The target is a hypervirulence associated protein TUDOR domain-containing protein from Acetobacteraceae.

Target sequence: MPSQTFQIGDIVSWNSEAGYVSGRIRAIHTEPFLVNGYQHHATSEHPQYEIESLKTSHIAFHKGTALTLVE

Starting nanobody, numbered sequentially along its chain: QLQLQESGPGLVKPSETLSLTCTVSGGSVSAGDSLWGWIRQPPGKGLEWIGHIIHGELTLYNPSLENRVTISVDTSKNQFSLKLSSVTAADTAVYYCARGRLIPGRRAEIDVRGQGTLVTVSS

Structure prediction before any mutation:
């Protein structure tokens, strides 16, 4: 199965500790970045997606391999 | 094996509400990795997505229909439903219920569909 690429504005879902949650991609990180002092190791080959939760507006960061495109 | 069956009236009067139920067997409507949805095919036209729901988390509707459509889940009956208000002749179509799966790294796609039920909007 071909891998899905994701775009800013896509609605995605992922399995969290509290079950499946959904959010909208607001940024794509292709270089290392810091979140609250913790470094996230994004690259162009393995980007990380910045996602705003639809219900809570919390911000999450995930690799594409953790995400399902829903819309 | 997961199976889906549509039920509801085949004839609806203009301006009234179209109401359909999908009965799920061989699986649970509460499954968190499933999307439960409705699609339709007007006569001689292509398939049109109506909307889908992840139970307890997310409901998305086709923007062209969203002010008239409600999808809901009844876990006690293992069913999900469609209500489409203020119908016109343009809403005449074969209606299908469907299930898709949340698969990490992929687009959610329909993997099971009901047989479909014709709903005619007519006086």
């Amino acid at each position: 199965m071909p891998s899905q690429t994701f775009q800013i504005g896509d609605i995605v879902s992922w399995n969290s500790e509290a079950g499946y949650v959904s959010g909208r991609i607001r940024a794509i990180h292709t270089e290392p970045f810091l979140v609250n002092g913790y470094q996230h190791h994004a690259t162009s080959e393995h980007p990380q997606y910045e996602i705003e939760s639809l219900k809570t507006s919390h911000i999450a960061f995930h690799k594409g391999t953790a995400l399902t495109l829903v819309e | 094996q997961l199976q889906l069956q549509e039920s509801g009236p085949g004839l609806v009067k203009p301006s009234e509400t179209l109401s359909l139920t999908c009965t799920v067997s061989g699986g649970s409507v509460s499954a968190g990795d499933s999307l439960w949805g409705w699609i339709r095919q007007p006569p001689g036209k292509g398939l049109e997505w109506i909307g889908h729901i992840i139970h307890g988390e997310l409901t998305l509707y086709n923007p062209s229909l969203e002010n008239r459509v409600t999808i809901s889940v009844d876990t006690s009956k293992n069913q999900f439903s469609l209500k489409l208000s203020s119908v016109t002749a343009a809403d005449t179509a074969v209606y299908y219920c469907a299930r898709g799966r949340l698969i990490p790294g992929r687009r959610a796609e329909i993997d099971v569909r009901g047989q479909g039920t014709l709903v005619t909007v007519s006086s």

All structures and binding changes here are computer predictions, not laboratory measurements.

## Round 1: Positions 103 and 105

What happens with I103Y+G105L in the binder's CDR3? Predicted binding is greatly reduced. The binder's I103 makes a backbone hydrogen bond to target T68, and G105 pairs its backbone with those of target Q4 and L67. The variant cannot be placed reliably on the target. Leucine may crowd the close approach that glycine allows, though the tyrosine could also be responsible.

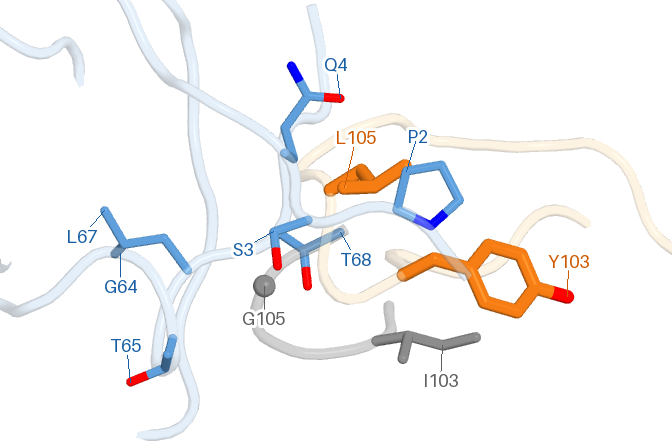
G105L+I103Y laid onto the earlier pose, with old side chains gray, new ones orange, and target residues, including Q4, L67 and T68, blue. The close-ups each come from a single predicted structure, whose polar contacts are dashed; a bond that most other predictions lack is treated as absent in the text.

## Round 2: Positions 60 and 103

How does the binder take L60V+I103L? Here predicted binding is sharply reduced. L60, in CDR2, rests against target I11 and E71, and a shorter valine may not reach them. Leucine at 103 might shift the backbone that bonds to target T68. With no dependable pose for the variant, both ideas remain inferences.

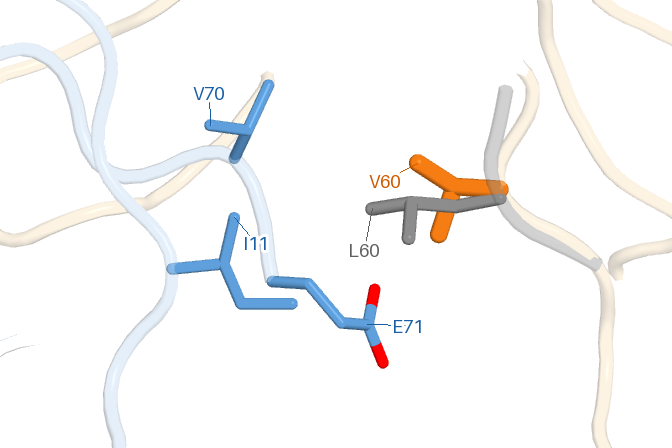
L60V laid onto the earlier pose, beside target I11, V70 and E71.

## Round 3: Positions 33, 102 and 107

What would you expect from D33L+L102Y+R107M? The result is a large reduction in predicted binding, with no trustworthy placement. Originally, D33 in CDR1 touches target Y20, while in CDR3, L102 sits against target S13, Y20 and T68, and R107 against L69. Tyrosine may be too bulky for the leucine's niche, but the three effects cannot be separated.

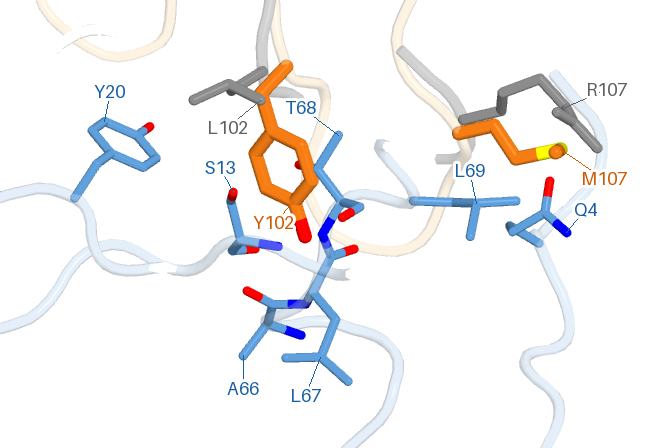
L102Y+R107M overlaid on the earlier pose, near target S13, Y20, T68 and L69.

## Round 4: Positions 54 and 105

Where does I54V+G105A take us? Predicted binding is reduced by a wide margin, and the new contacts are uncertain. Valine trims a CDR2 side chain that meets target V70. Alanine adds a methyl group where the binder's backbone bonds to target Q4 and L67, and even that could cost needed space or flexibility.

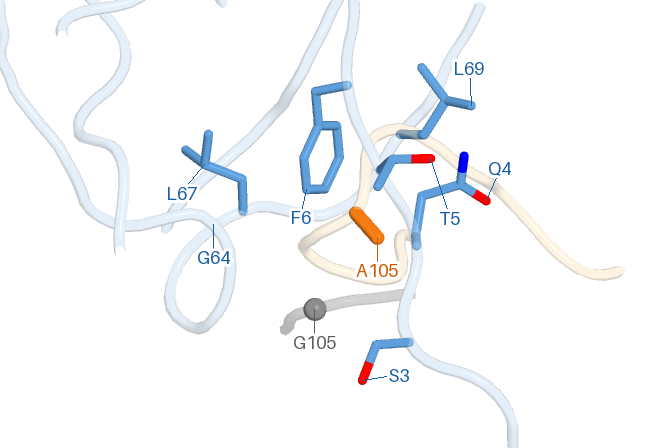
G105A laid onto the earlier pose, near target Q4, F6 and L67.

## Round 5: Positions 54, 58 and 106

And if the mutations are I54V+L58D+R106Y? They strongly reduce predicted binding, leaving the pose unresolved. The binder's I54 and L58 make nonpolar contacts with target V70 and L54, respectively. In CDR3, R106 touches target M1 and pairs its backbone with target L69. Putting a charged aspartate against the target's leucine is one plausible cost.

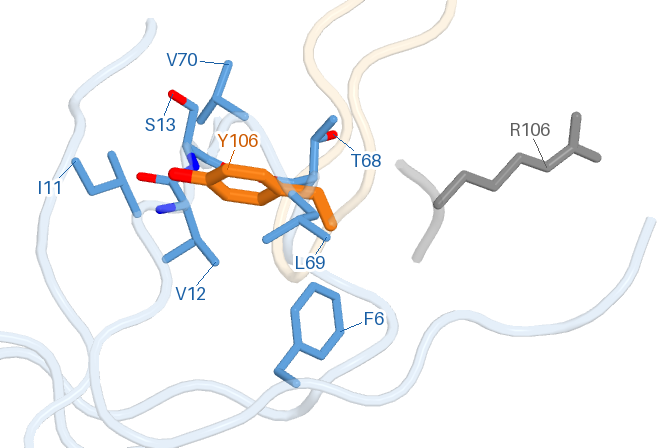
R106Y overlaid on the earlier pose, with target F6, T68, L69 and V70.

## Round 6: Positions 32 and 106

What does G32W+R106L do? Predicted binding is heavily reduced, and no convincing complex emerges. G32 in CDR1 only grazes target Y20, so a large indole might clash there or reshape the loop. Leucine at 106 could in principle keep the backbone bond to target L69, and the old contacts do not settle the cause.

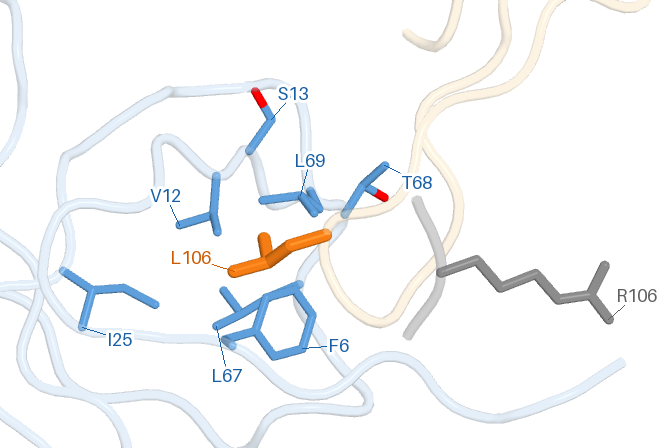
R106L laid onto the earlier pose, with target F6, L67, T68 and L69.

## Round 7: Positions 32, 58 and 108

How about G32A+L58V+A108M? This set reduces predicted binding. The binder's G32 brushes target Y20, L58 leans on target L54, and A108 in CDR3 shares a backbone hydrogen bond with target L69. The variant's position is uncertain, but a long methionine may disturb that pairing, or valine may fall short of the target's leucine.

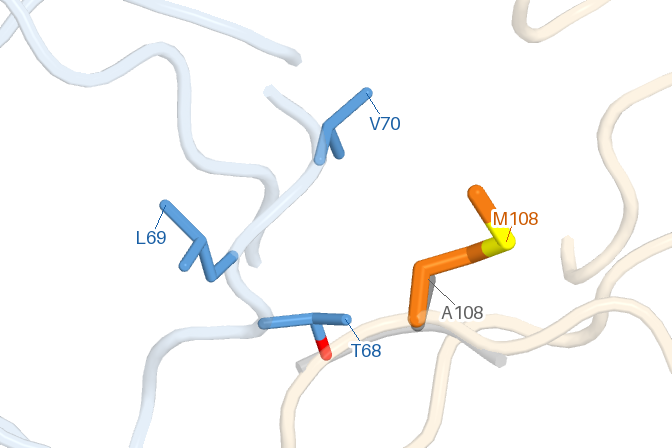
A108M beside target T68, L69 and V70.

## Round 8: Positions 57 and 101

Which way does E57Y+R101S go? Predicted binding is much reduced, so the starting nanobody remains the best design so far. E57 in CDR2 forms a salt bridge with target K55, which tyrosine cannot keep. R101 has no lasting target contact, though it might support the shape of CDR3. Without a reliable pose, either mutation could be the cause.

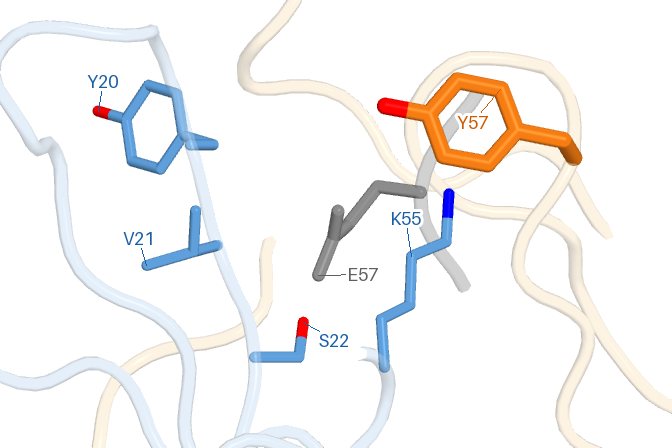
E57Y overlaid on the earlier pose, near target Y20, V21, S22 and K55.

## Round 9: Positions 54 and 103

What follows from I54L+I103R? Predicted binding is improved, and both mutations are carried forward. The binder's L54 touches target V70 as isoleucine did, and R103 keeps the backbone hydrogen bond to target T68. These unchanged contacts do not explain the gain. Leucine may fit more comfortably, or arginine may better suit a position that bonds through the backbone.

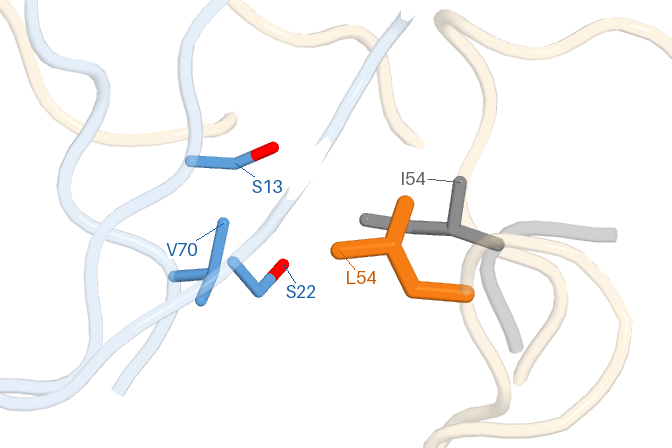
I54L with target S13, S22 and V70.

## Round 10: Positions 60, 106 and 109

What do you make of L60F+R106Y+E109G? Together they improve predicted binding, giving a new best design so far. F60 keeps the contacts that leucine now has with target I11, V70 and E71. Where R106 offers only its backbone bond to target L69, Y106 keeps that bond and also lies against target M1, P2 and S3.

Neither residue at binder position 109 steadily touches the target, and the binder's H55 loses contact with target V21. An aromatic ring against the target's N-terminus is a plausible benefit, but this round does not isolate it. R106Y also appears in round 5, so its companions or background seem to matter.

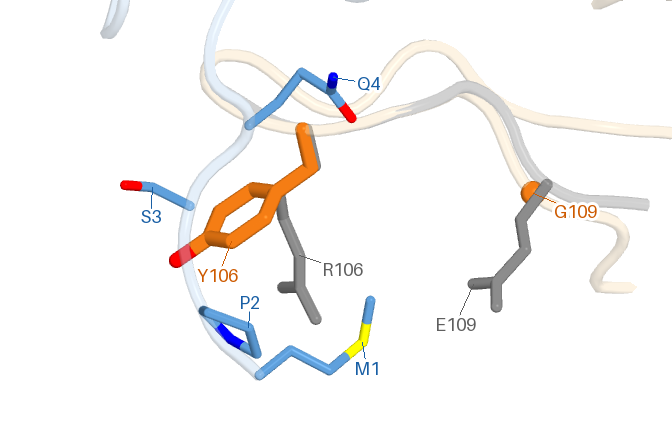
R106Y+E109G with target M1, P2, S3 and Q4.

## Round 11: Positions 55 and 105

How does H55L+G105L fare? Predicted binding is steeply reduced, with no credible placement. H55 in CDR2 touches target Y20 and hydrogen bonds to S22, a bond that leucine's side chain cannot make. The other leucine replaces the glycine paired with target Q4 and L67, so both loops may lose polar contacts.

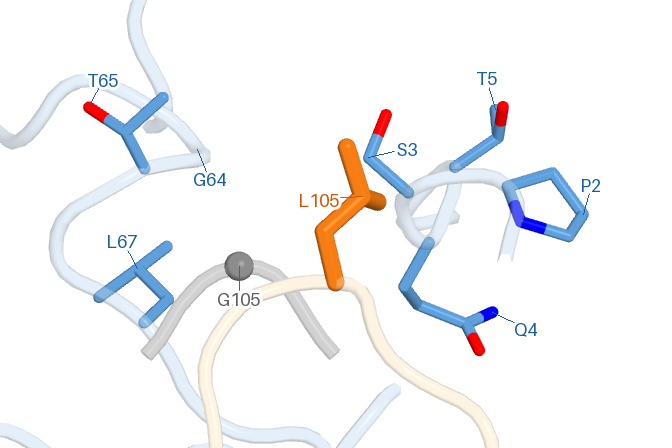
G105L laid onto the earlier pose, near target Q4, G64 and L67.

## Round 12: Positions 103, 104 and 108

What comes of R103L+P104S+A108V, all in CDR3? They greatly reduce predicted binding and leave the pose in doubt. R103 and A108 make backbone bonds to target T68 and L69, while P104 rests on target A66. Losing proline's rigidity or adding a branched valine might move this stretch out of alignment.

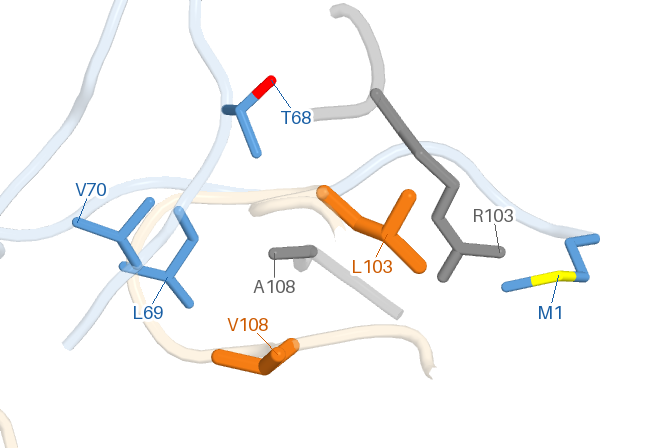
R103L+A108V overlaid on the earlier pose, with target M1, T68, L69 and V70.

## Round 13: Positions 57, 106 and 107

What if we make E57D+Y106N+R107G? Predicted binding is severely reduced, and the new contacts cannot be trusted. Aspartate keeps the charge of E57 but has less reach toward target K55. Asparagine removes the ring lying on target M1, P2 and S3, and glycine removes the side chain at a position touching target L69. Each could give up useful contact.

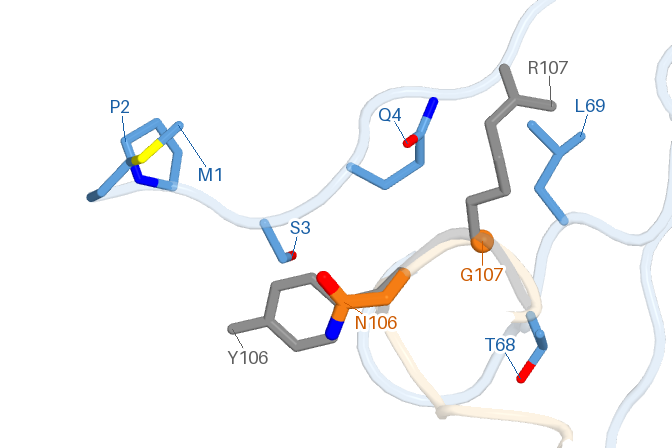
Y106N+R107G near target M1, P2, S3 and L69.

## Round 14: Position 57

What does E57W do on its own? It improves predicted binding and joins the best design so far. The salt bridge to target K55 gives way to a tryptophan lying against both target L54 and K55, and the binder's H55 regains contact with target V21.

Lysine has a long hydrocarbon stem, so with its neighbouring leucine it probably offers a good surface for an indole. Tyrosine is aromatic too, but it is smaller, and in round 8 it comes with R101S in an earlier design.

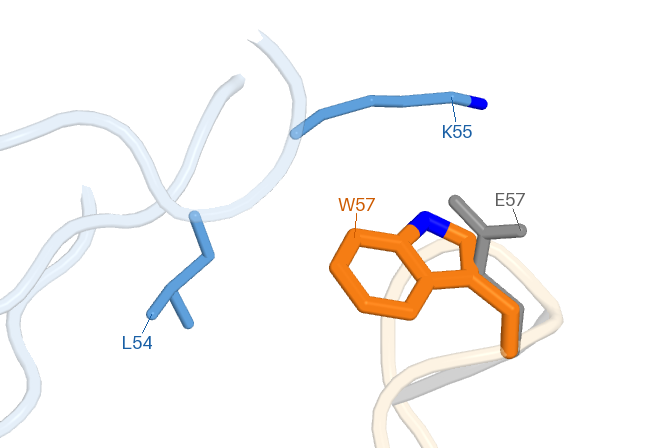
E57W beside target L54 and K55.

## Round 15: Positions 33 and 105

Where does D33L+G105V lead? Predicted binding is far lower, and the binder finds no dependable position. D33 touches target Y20, and G105 now pairs its backbone with target L67. Valine, like alanine and leucine, may crowd that pairing, although every replacement of this glycine has come with another mutation.

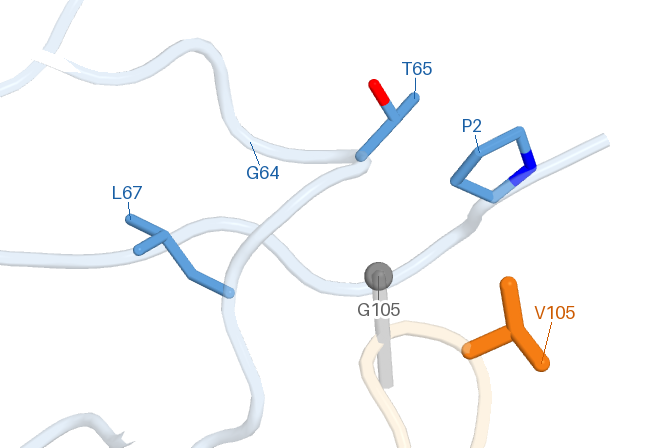
G105V laid onto the earlier pose, near target P2, G64, T65 and L67.

## Round 16: Positions 57 and 106

What is the effect of W57E+Y106R? The pair sharply reduces predicted binding. E57 recovers the salt bridge to target K55 but lacks tryptophan's contact with target L54. R106 keeps the backbone bond to target L69 but lacks tyrosine's contact with target P2. Since the polar bonds are present, the loss suggests that aromatic packing matters, though the share of each ring is unknown.

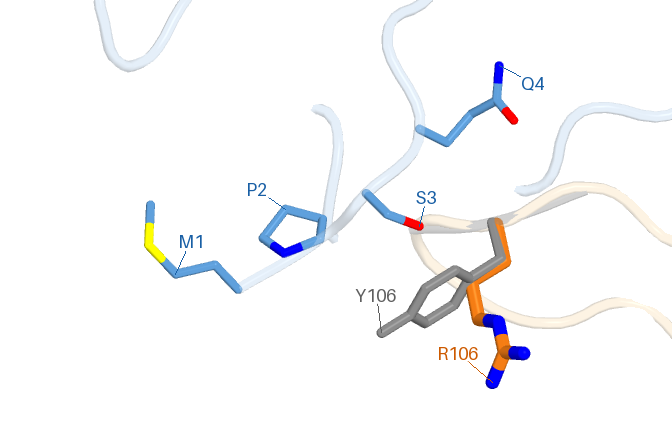
Y106R with target M1, P2, S3 and Q4.

## Round 17: Positions 103 and 108

How does CDR3 respond to R103Y+A108R? Predicted binding is strongly reduced, and the pose becomes unreliable. R103 and A108 make backbone bonds to target T68 and L69. Arginine, like methionine and valine before it, may be too large at 108, but tyrosine at 103 also features in the loss in round 1.

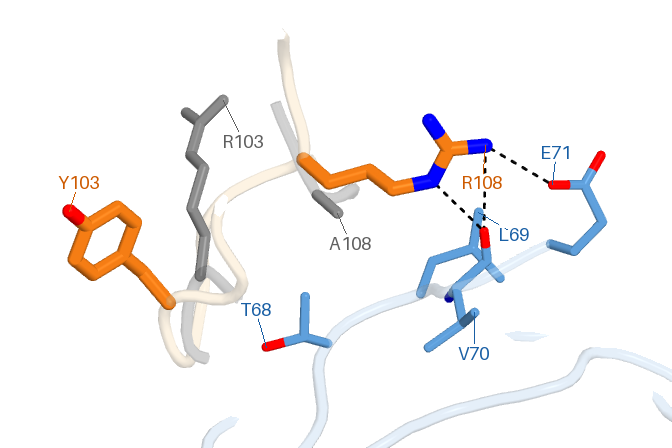
R103Y+A108R near target T68, L69, V70 and E71.

## Round 18: Position 110

What would you predict for I110M? Predicted binding is essentially unchanged, and the mutation is not kept. Neither isoleucine nor methionine at this CDR3 position makes a persistent target contact, which probably explains why exchanging them matters so little.

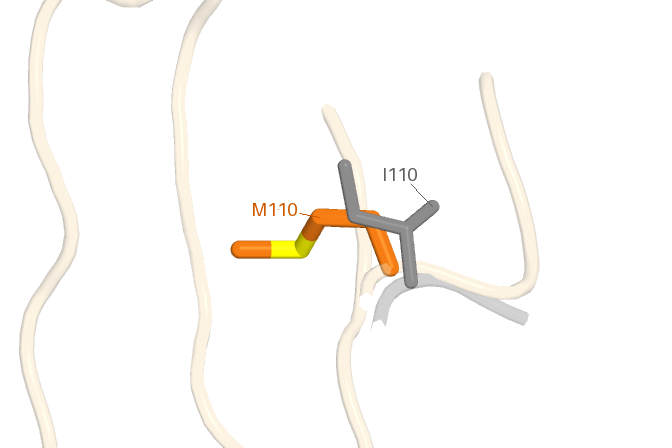
I110M, with no target residue close enough to be drawn.

## What this target wants

The best design overall carries I54L+E57W+L60F+I103R+R106Y+E109G. Its predicted binding is greatly improved over the start, and its interface is modelled with moderate confidence.

Final sequence: QLQLQESGPGLVKPSETLSLTCTVSGGSVSAGDSLWGWIRQPPGKGLEWIGHILHGWLTFYNPSLENRVTISVDTSKNQFSLKLSSVTAADTAVYYCARGRLRPGYRAGIDVRGQGTLVTVSS

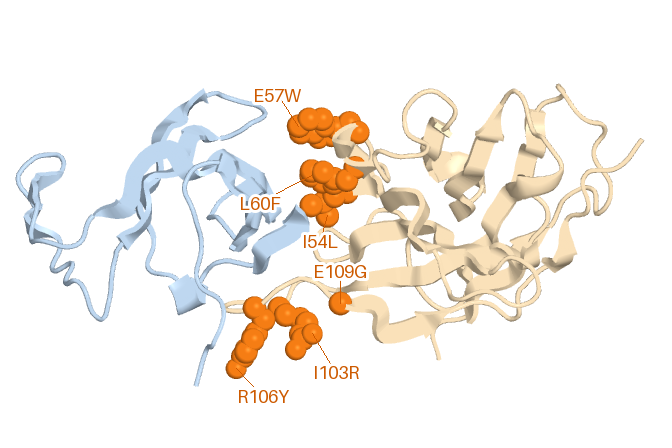
The whole final complex, with the target pale blue, the binder pale orange and the side chains that differ from the start as orange spheres.

The predictions favor a CDR3 that makes backbone hydrogen bonds to target L67, T68 and L69 through binder positions 103, 105, 106 and 108. That stretch does best with leucine at 102, arginine at 103 and 107, proline at 104, and small residues at 105 and 108.

Around it, they favor broad nonpolar contact: binder W57 on target L54 and K55, Y106 on target P2, F60 on target I11, V70 and E71, and leucines at 54 and 58 on target V70 and L54. The binder's H55 adds a hydrogen bond to target S22. Of the gains, only the tryptophan's is shown by a lone mutation.

They disfavor enlarging the binder's G105 or A108, putting leucine or tyrosine at 103, and shortening or adding charge to the nonpolar contacts of CDR2. These cautions come from combined mutations, so each is a likely pattern that no single change confirms.